Edits to a nanobody modelled against a SnoaL-like protein

The target is a SnoaL-like domain-containing protein from Thermoleophilia, and the sequence shown may be one domain of it.

Target sequence: MDALVDGHYRAEESGDLEAIVDGFTADAQHDVVGRPGDALHGGDQIAGFYRALFEEMRIDRFEPVRRWYGDDHVVDESILHATANGHPFGLEGRGRPVRSRFLHIFDFTDGLISRESAWIDLAAIQQQLSD

Starting nanobody sequence: QVQLQESGGGLVQAGGSLRLSCAASGRTSSIRIMGWFRQAPGKEREFVAAIFWSLDITNYADSVKGRFTISRDNAKNTVYLQMNSLKPEDTAVYYCAARARSYGGGLYQYWGQGTQVTVSS

This is the structural model for those sequences.
């Protein structure tokens, strides 16, 4: 479980869409809590989400905080460090660094991620970009 | 368009070691993941190990972690499974599998014929 979570974060940090999608099952779900719309399904939708995300921000690092393990899932607490290059959440990024506490739940099937759920401290990001 | 051929199965005593090979042919440049599954009689096929090209990682089922090692030789288009400290419960048909595209398909698109591994006590 750790190897796949850590590899997924490295792929996000490098902006490598194919590497990101490789970690998921073909019918995987991707759900960012607080983002408008339903959870994403499958590699095409997941790739589209990350492509749009990388137009707005560069993911610099997920700083580890704590990790909890179940039989078929991981709960990962981390701190996102990102660079706001575009207009994330409708706010002018101007290349500014942002930090946000992040909680992920990863579900696993057959050695792949079958669901990724994420809770982001959106208020913190909005405050950092409002100044 | 990818063919997989397993080899290296056989009979081995408990505590022994065995090395499986999976040679890939055809459109091998499209491969993203290769891995091993196994199926014991009367049981469902289960994941054993996988090696990821772009993620540059290996992943293992908990039941084999620390005993089995997956590796690759890109020059030979071959993936290996080194199985150490074998137990009778490792007895199964071992299948090589490959995933060529990350989306738009099933989990693994290509499968080998399988190779029997039997671990005697």
């Amino acid at each position: 479980m750790d190897a796949l979570v850590d590899g997924h974060y490295r792929a996000e940090e490098s902006g490598d869409l194919e590497a990101i999608v490789d970690g998921f099952t073909a019918d995987a779900q991707h759900d960012v809590v607080g983002r408008p719309g339903d959870a994403l399904h499958g590699g095409d939708q997941i790739a589209g989400f990350y492509r749009a995300l990388f137009e707005e921000m560069r993911i610099d690092r997920f700083e580890p905080v704590r990790r909890w393990y179940g039989d078929d899932h991981v709960v990962d607490e981390s701190i996102l460090h990102a660079t706001a290059n575009g207009h994330p959440f409708g706010l002018e990024g101007r290349g500014r660094p942002v930090r946000s506490r992040f909680l992920h739940i990863f579900d696993f099937t057959d050695g792949l991620i079958s669901r990724e759920s994420a809770w982001i401290d959106l208020a913190a990001i909005q405050q950092q970009l409002s100044d | 368009q990818v063919q997989l051929q397993e080899s290296g199965g056989g009979l081995v005593q408990a505590g022994g070691s065995l090395r499986l090979s999976c040679a890939a042919s055809g459109r091998t440049s499209s491969i993203r993941i290769m891995g091993w599954f196994r199926q014991a009689p009367g049981k469902e096929r289960e994941f054993v190990a996988a090696i990821f090209w772009s993620l540059d990682i290996t992943n293992y089922a908990d039941s084999v972690k620390g005993r089995f090692t997956i590796s690759r030789d890109n020059a030979k288009n071959t993936v290996y499974l080194q199985m150490n400290s074998l137990k009778p419960e490792d007895t199964a048909v071992y299948y090589c599998a490959a995933r060529a595209r990350s989306y738009g398909g099933g989990l693994y698109q290509y499968w080998g014929q399988g190779t029997q591994v039997t671990v005697s006590s």

The site combines helical residues, including Leu4, Glu18, Ala19 and Asp22, with loops around Phe24 and Asp110 and the strand residue Leu112. It offers acidic side chains, nonpolar patches and accessible backbone groups. The nanobody meets it with its three binding loops, CDR1 to CDR3, and with framework residues Phe37 and Phe47. Numbering runs sequentially along each chain and follows no antibody scheme.

All structures and binding outcomes here are computer predictions, not measurements. Each round edits the template, meaning the best design so far, and is compared with it.

Round 1. Arg32 in the binder's CDR1 is changed to Leu. The arginine forms salt bridges with target Glu18 and Asp22 and also lies against Asp22. The edit is predicted to destabilize the complex severely, and the template stands. The variant cannot be placed reliably on the target, probably because a short, uncharged side chain offers the carboxylates nothing to pair with.

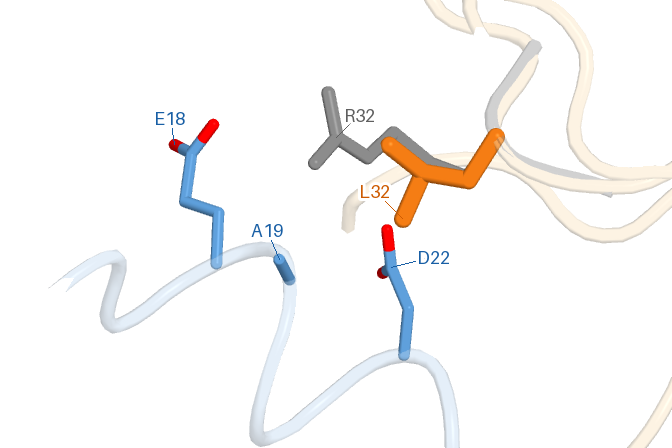
Arg32 to Leu near target Glu18, Ala19 and Asp22, with the variant laid onto the earlier pose and the old side chain gray, the new one orange and target residues blue. These views use one predicted model apiece and draw its polar contacts as dashes; some don't hold up in repeat predictions, and the text doesn't count them.

Round 2. The edit is Ser102 to Pro in CDR3, where the serine touches target Val21 and hydrogen-bonds to Asp22. Predicted binding is improved, and Pro102 enters the template. The proline makes no lasting contact itself. However, binder Arg101 gains a salt bridge with Asp22, while binder Arg99 gains a hydrogen bond to the Asp22 backbone and packing on Leu112. Proline restricts the backbone and may hold the loop in a shape that presents these arginines well.

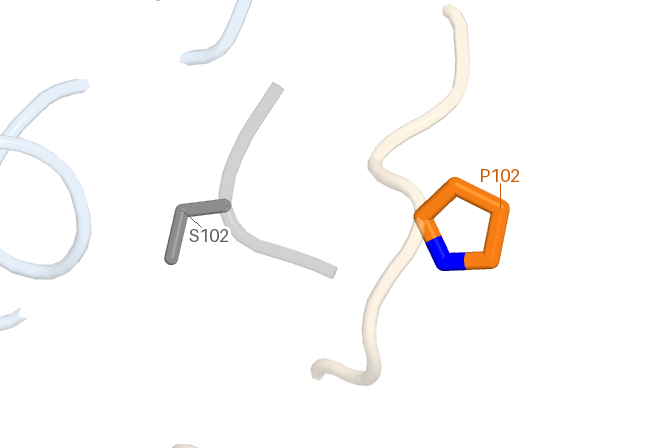
Ser102 to Pro, with the old binder laid onto the new pose and no target residue near enough to draw.

Round 3. Two CDR3 edits come together, Arg99 to Gln and Arg101 to Lys. Arg99 hydrogen-bonds to the backbone of target Asp22 and Phe24 and rests on Leu112. Arg101 lies against Glu18, bonds to its backbone and forms a salt bridge with Asp22. The modelled interface deteriorates sharply, and neither edit is kept. No dependable pose emerges. Both replacements lack arginine's broad, hydrogen-bonding guanidinium group, which may matter, but their effects cannot be separated.

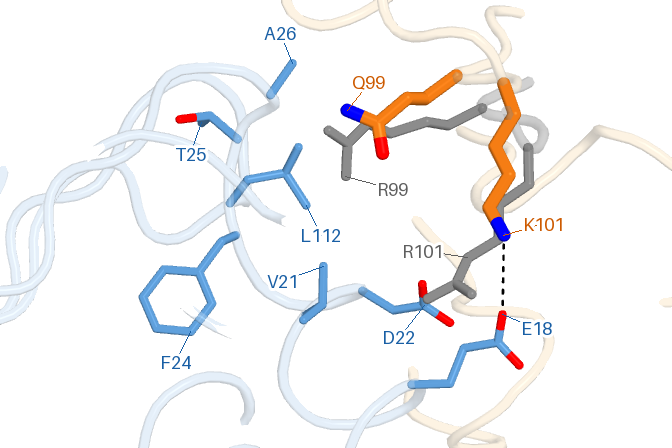
Arg99 to Gln and Arg101 to Lys, with target residues including Glu18, Asp22, Phe24 and Leu112.

Round 4. Trp53 in CDR2, which has no persistent contact with the target, becomes Leu. This is expected to hurt binding and is not carried forward. The leucine also stays clear of the target. Binder Asn59 trades its hydrogen bond to the Gly111 backbone for packing on Leu4, Arg99 loses its bond to the Asp22 backbone, and Phe52 gains contact with Gly23. The tryptophan may support the loop's shape, though these shifts do not establish a cause.

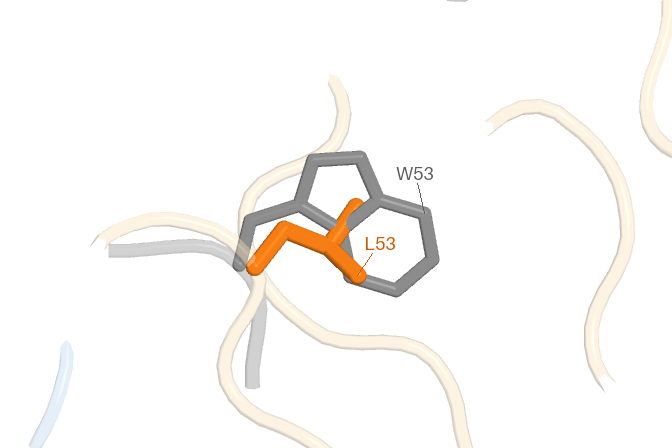
Trp53 to Leu, with no target residue within drawing range.

Round 5. Phe52 to Trp enlarges a CDR2 ring that packs against target Leu4 and Leu112. Predicted binding is greatly reduced, so Phe52 stays. The variant has no well-defined position on the target. A likely explanation is that the fused rings are too bulky for the space beside these leucines.

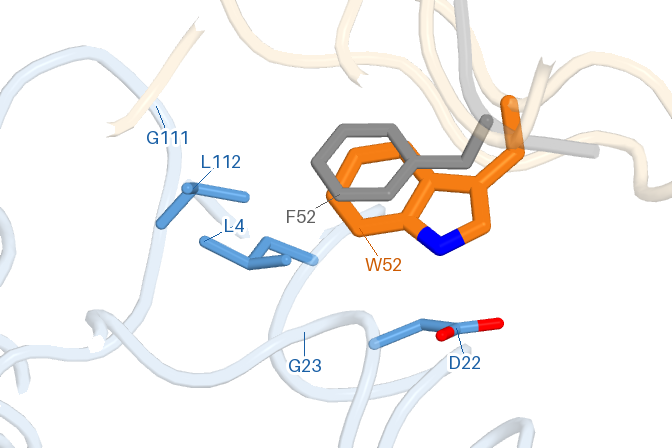
Phe52 to Trp among target Leu4, Asp22, Gly23, Gly111 and Leu112.

Round 6. Arg99 to Leu replaces the CDR3 side chain that bonds to the backbone of target Asp22 and Phe24 and rests on Leu112. The edit is predicted to destabilize the complex and is dropped. Leu99 only grazes Leu112. Binder Tyr108 loses a hydrogen bond to the Asp110 backbone, although Tyr103 gains packing on Val21. Nonpolar character alone seems a poor substitute for arginine's reach and hydrogen-bond donors.

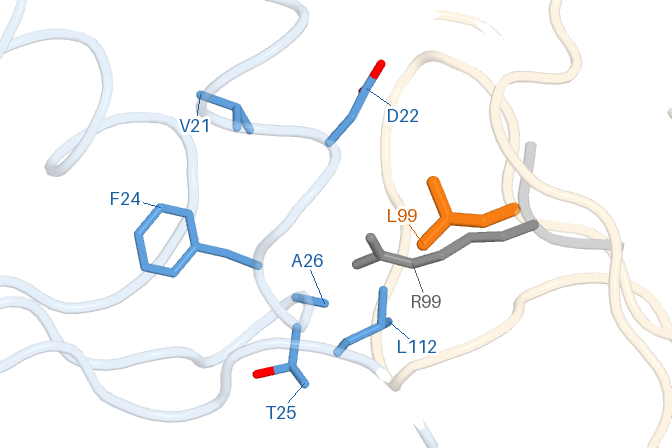
Arg99 to Leu, with target residues including Asp22, Phe24 and Leu112.

Round 7. Arg32 in CDR1, the salt-bridge partner of target Glu18 and Asp22, becomes Phe. The modelled interface deteriorates badly, and the template keeps its arginine. As with leucine, no credible binding arrangement is found. Aliphatic and aromatic replacements fare alike, which suggests that this position needs charge or hydrogen bonding more than bulk.

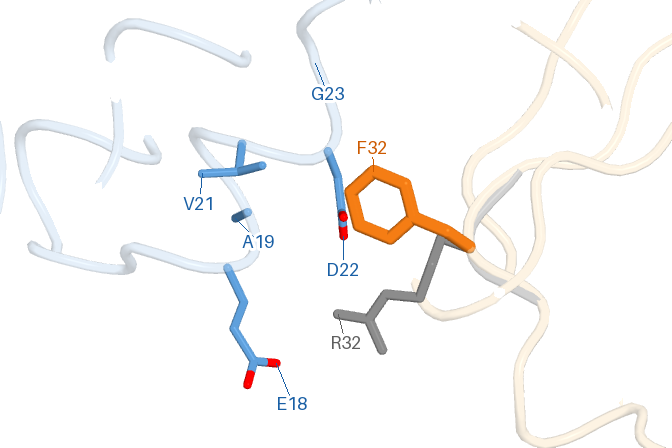
Arg32 to Phe near target residues including Glu18 and Asp22, with the variant laid onto the earlier pose.

Round 8. The edit is Ile57 to Tyr in CDR2, where the isoleucine packs on target Leu4. Predicted binding is reduced, and Ile57 is retained. The tyrosine spreads across Ala3, Leu4 and Gly7, while binder Leu55 reaches Arg10 and Asn59 meets Leu4. The hydrogen bonds from Asn59 to Gly111 and from Arg99 to Asp22 disappear. The ring may nudge the binder out of position, so wider contact need not mean a better fit.

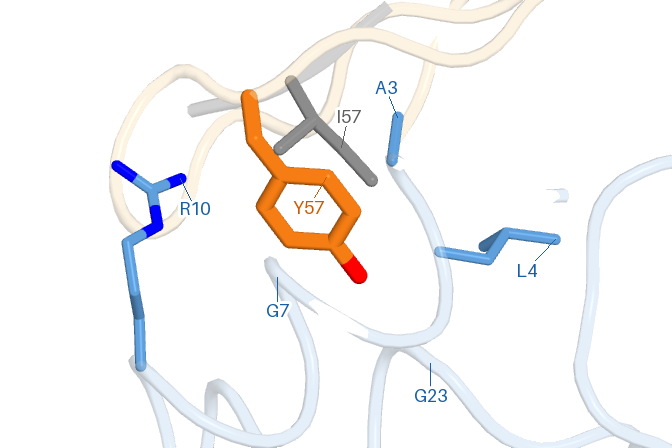
Ile57 to Tyr, with target residues including Ala3, Leu4, Gly7 and Arg10.

Round 9. Arg99 to Tyr puts a ring where the CDR3 arginine meets target Leu112 and the backbone of Asp22 and Phe24. The change is expected to hurt binding considerably and is set aside. The pose becomes too uncertain to interpret. Tyrosine can donate a hydrogen bond, but its rigid ring probably cannot follow the path of the flexible arginine.

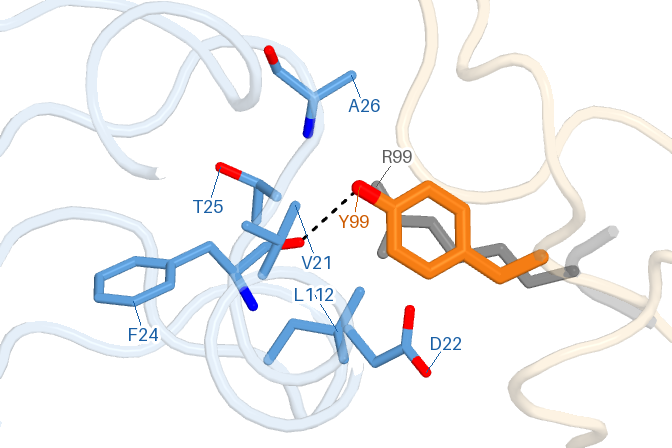
Arg99 to Tyr, with target residues including Asp22, Phe24, Thr25 and Leu112.

Round 10. Phe52 to Met in CDR2 is paired with Leu107 to Ile in CDR3. Phe52 contacts target Leu4 and Leu112, and Leu107 contacts Thr25, Asp110 and Leu112. Together the edits are predicted to destabilize the complex, and both are discarded. Met52 leaves the leucines for Gly23, whereas Ile107 keeps the old contacts and adds Thr109. Binder Ile33, Leu55 and Asn59 pick up Leu112, Arg10 and Leu4, respectively. Losing the ring at position 52 is a plausible cause, but neither edit is tested alone.

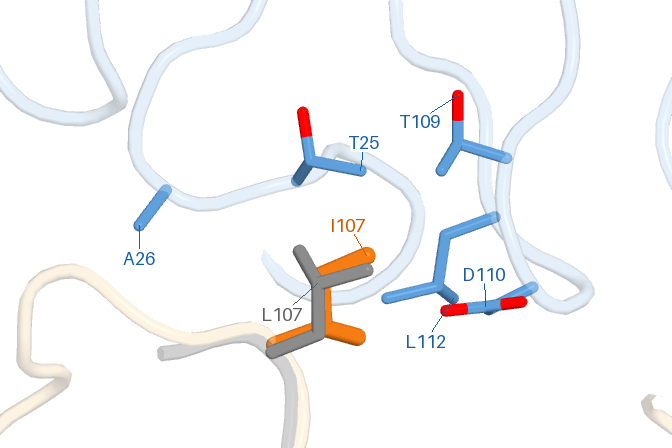
Leu107 to Ile beside target Thr25, Ala26, Thr109, Asp110 and Leu112.

Round 11. Asn59 in CDR2, which hydrogen-bonds to the backbone of target Gly111, is changed to Tyr. The modelled interface deteriorates, leaving the template as it is. Tyr59 lies against Met1, Leu4 and Gly111 without making that bond. Framework Phe47 loses contact with Gly111, and Arg99 loses its bond to the Asp22 backbone. The larger side chain may crowd the binder's approach to the Gly111 loop.

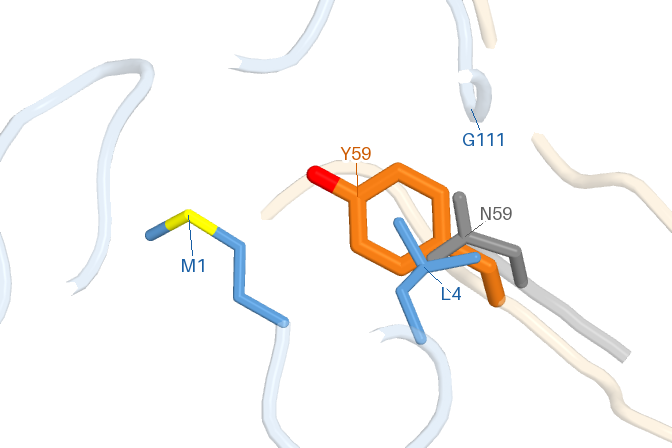
Asn59 to Tyr beside target Met1, Leu4 and Gly111.

Round 12. Ser29 to Asp in CDR1 accompanies Phe52 to Tyr in CDR2. Ser29 makes no regular contact with the target, and Phe52 packs on Leu4 and Leu112. The pair is predicted to stabilize the complex, and both edits join the template. Asp29 stays off the interface, while Tyr52 packs on Leu4 and Gly111 and hydrogen-bonds to the Gly111 backbone. Binder Asn59 gives up its own bond there and moves against Leu4, and Arg99 loses its bond to Asp22, so neither bond appears essential. Adding a hydroxyl to a ring that already fits could explain the gain, although Asp29 may also contribute.

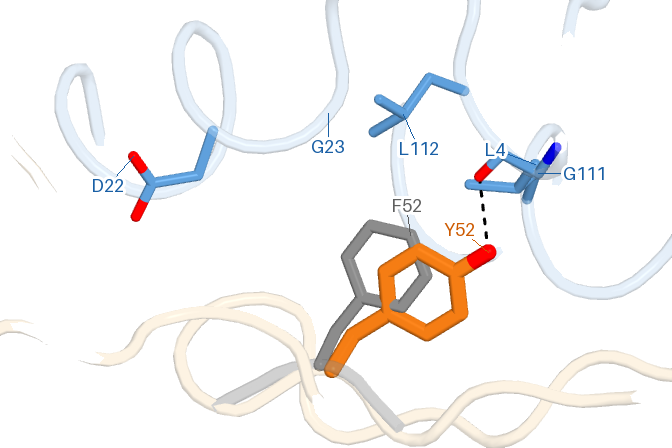
Phe52 to Tyr, with target residues including Leu4, Gly111 and Leu112.

Round 13. Ile33 to Pro in CDR1 is combined with Pro102 to Ser in CDR3. Ile33 just brushes target Asp22 and Leu112, and Pro102 has no stable contact. Predicted binding is much reduced, and neither edit is adopted. The variant settles into no reliable pose. Restoring serine may undo the benefit of round 2, and proline could distort the backbone next to Arg32, but the share of each is unknown.

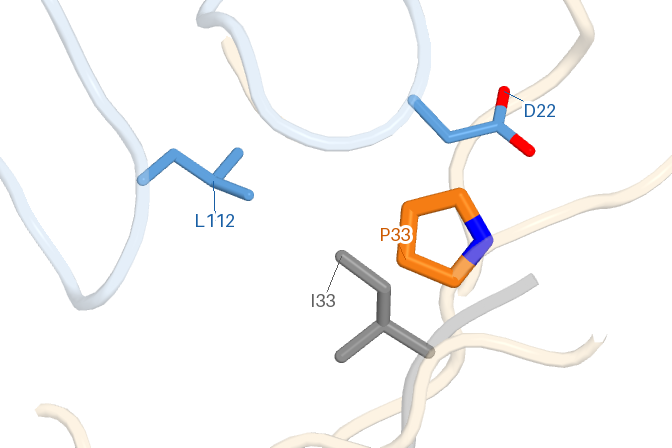
Ile33 to Pro near target Asp22 and Leu112.

Round 14. Gly106 in CDR3, which has no sustained contact with the target, becomes Asp. This is expected to help binding, and Asp106 is carried forward. The aspartate likewise stays off the target, and the only new contact is binder Ser54 packing on Asp22. The contacts do not explain the gain, though replacing a flexible glycine might steady the loop.

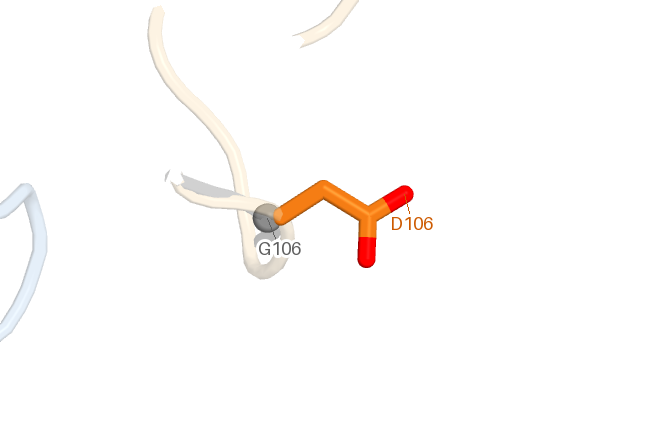
Gly106 to Asp, with no target residue close enough to appear.

Round 15. The edit is Tyr103 to Asn in CDR3. In the current template the tyrosine both lies against target Asp22 and hydrogen-bonds to it. The modelled interface deteriorates markedly, so Tyr103 remains. Asn103 touches Ala26 instead, and binder Arg32 loses its salt bridge with Asp22. Asparagine is polar but probably too short to replace a ring that may also help organize the contacts around Asp22.

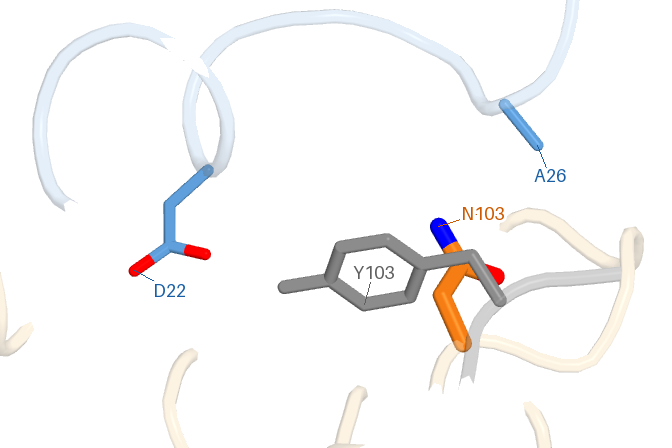
Tyr103 to Asn near target Asp22 and Ala26.

Round 16. Tyr52 to Lys replaces the CDR2 residue that packs on target Leu4 and Gly111 and bonds to the Gly111 backbone. The edit is predicted to destabilize the complex strongly and is not kept. Lys52 only skims Leu4, Asp22, Gly23, Gly111 and Leu112. Binder Ile57 shifts from Leu4 to Gly7, and Ser54 stops packing on Asp22. Despite the acid nearby, this largely nonpolar spot seems to suit a ring better than a flexible, charged chain.

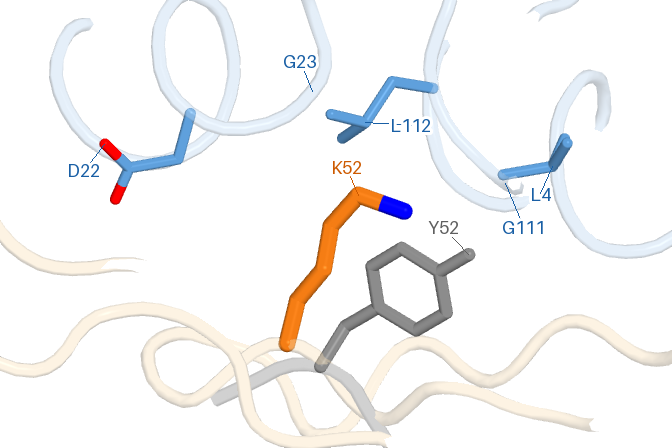
Tyr52 to Lys among target Leu4, Asp22, Gly23, Gly111 and Leu112.

Round 17. Tyr103 to Phe removes the hydroxyl from the CDR3 ring that packs on target Asp22 and hydrogen-bonds to it. Predicted binding is reduced, and the tyrosine stays. Phe103 still rests on Asp22 but cannot make the bond, and binder Ser54 loses its packing there. The decline is smaller than with asparagine, suggesting that ring and hydroxyl each contribute.

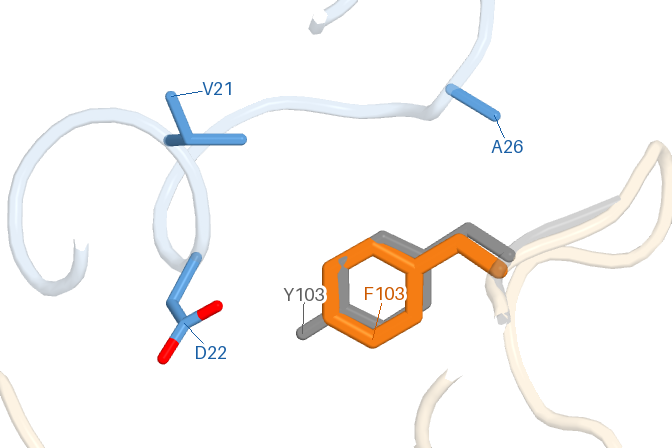
Tyr103 to Phe near target Val21, Asp22 and Ala26.

The best design is the template from round 14, which carries Ser29 to Asp, Phe52 to Tyr, Ser102 to Pro and Gly106 to Asp. Its predicted binding is greatly improved over the start, and its interface is modelled with confidence.

Final nanobody sequence: QVQLQESGGGLVQAGGSLRLSCAASGRTDSIRIMGWFRQAPGKEREFVAAIYWSLDITNYADSVKGRFTISRDNAKNTVYLQMNSLKPEDTAVYYCAARARPYGGDLYQYWGQGTQVTVSS

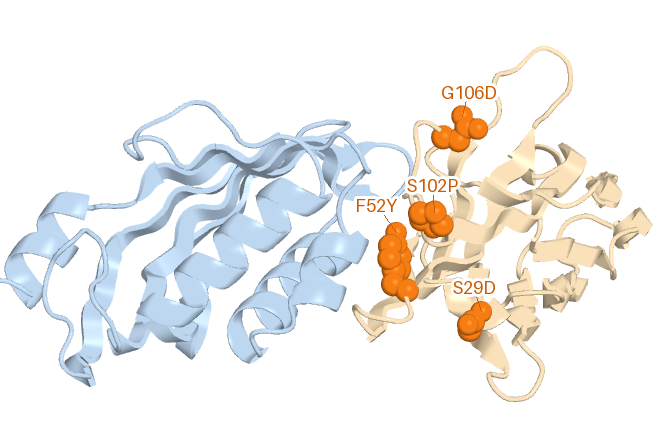
The whole final complex, with the target pale blue, the binder pale orange and side chains that differ from the start as orange spheres.

The predictions favor a binder that surrounds target Glu18 and Asp22 with positive charge and hydrogen-bond donors. Binder Arg32 and Arg101 form the salt bridges, and Ser54 and Tyr103 add hydrogen bonds to Asp22. Arg99 supplies a long, flexible donor that reaches the Phe24 backbone while resting on Leu112. The evidence is most direct for Arg32, Arg99 and Tyr103, since Arg101 is edited only as part of a pair.

Beside target Leu4 and Gly111, the predictions favor a single aromatic ring at binder position 52, with tyrosine in the best design, and the compact Ile57 and Asn59 nearby. Binder Phe37, Phe47, Leu107 and Tyr108 cover the loop around Asp110. Away from direct contact, Trp53, Pro102 and Asp106 are preferred, possibly for their effects on loop shape. The changes to avoid are nonpolar replacements for Arg32 or Arg99, tryptophan or lysine at 52, tyrosine at 57 or 59, and loss of the ring or hydroxyl at 103.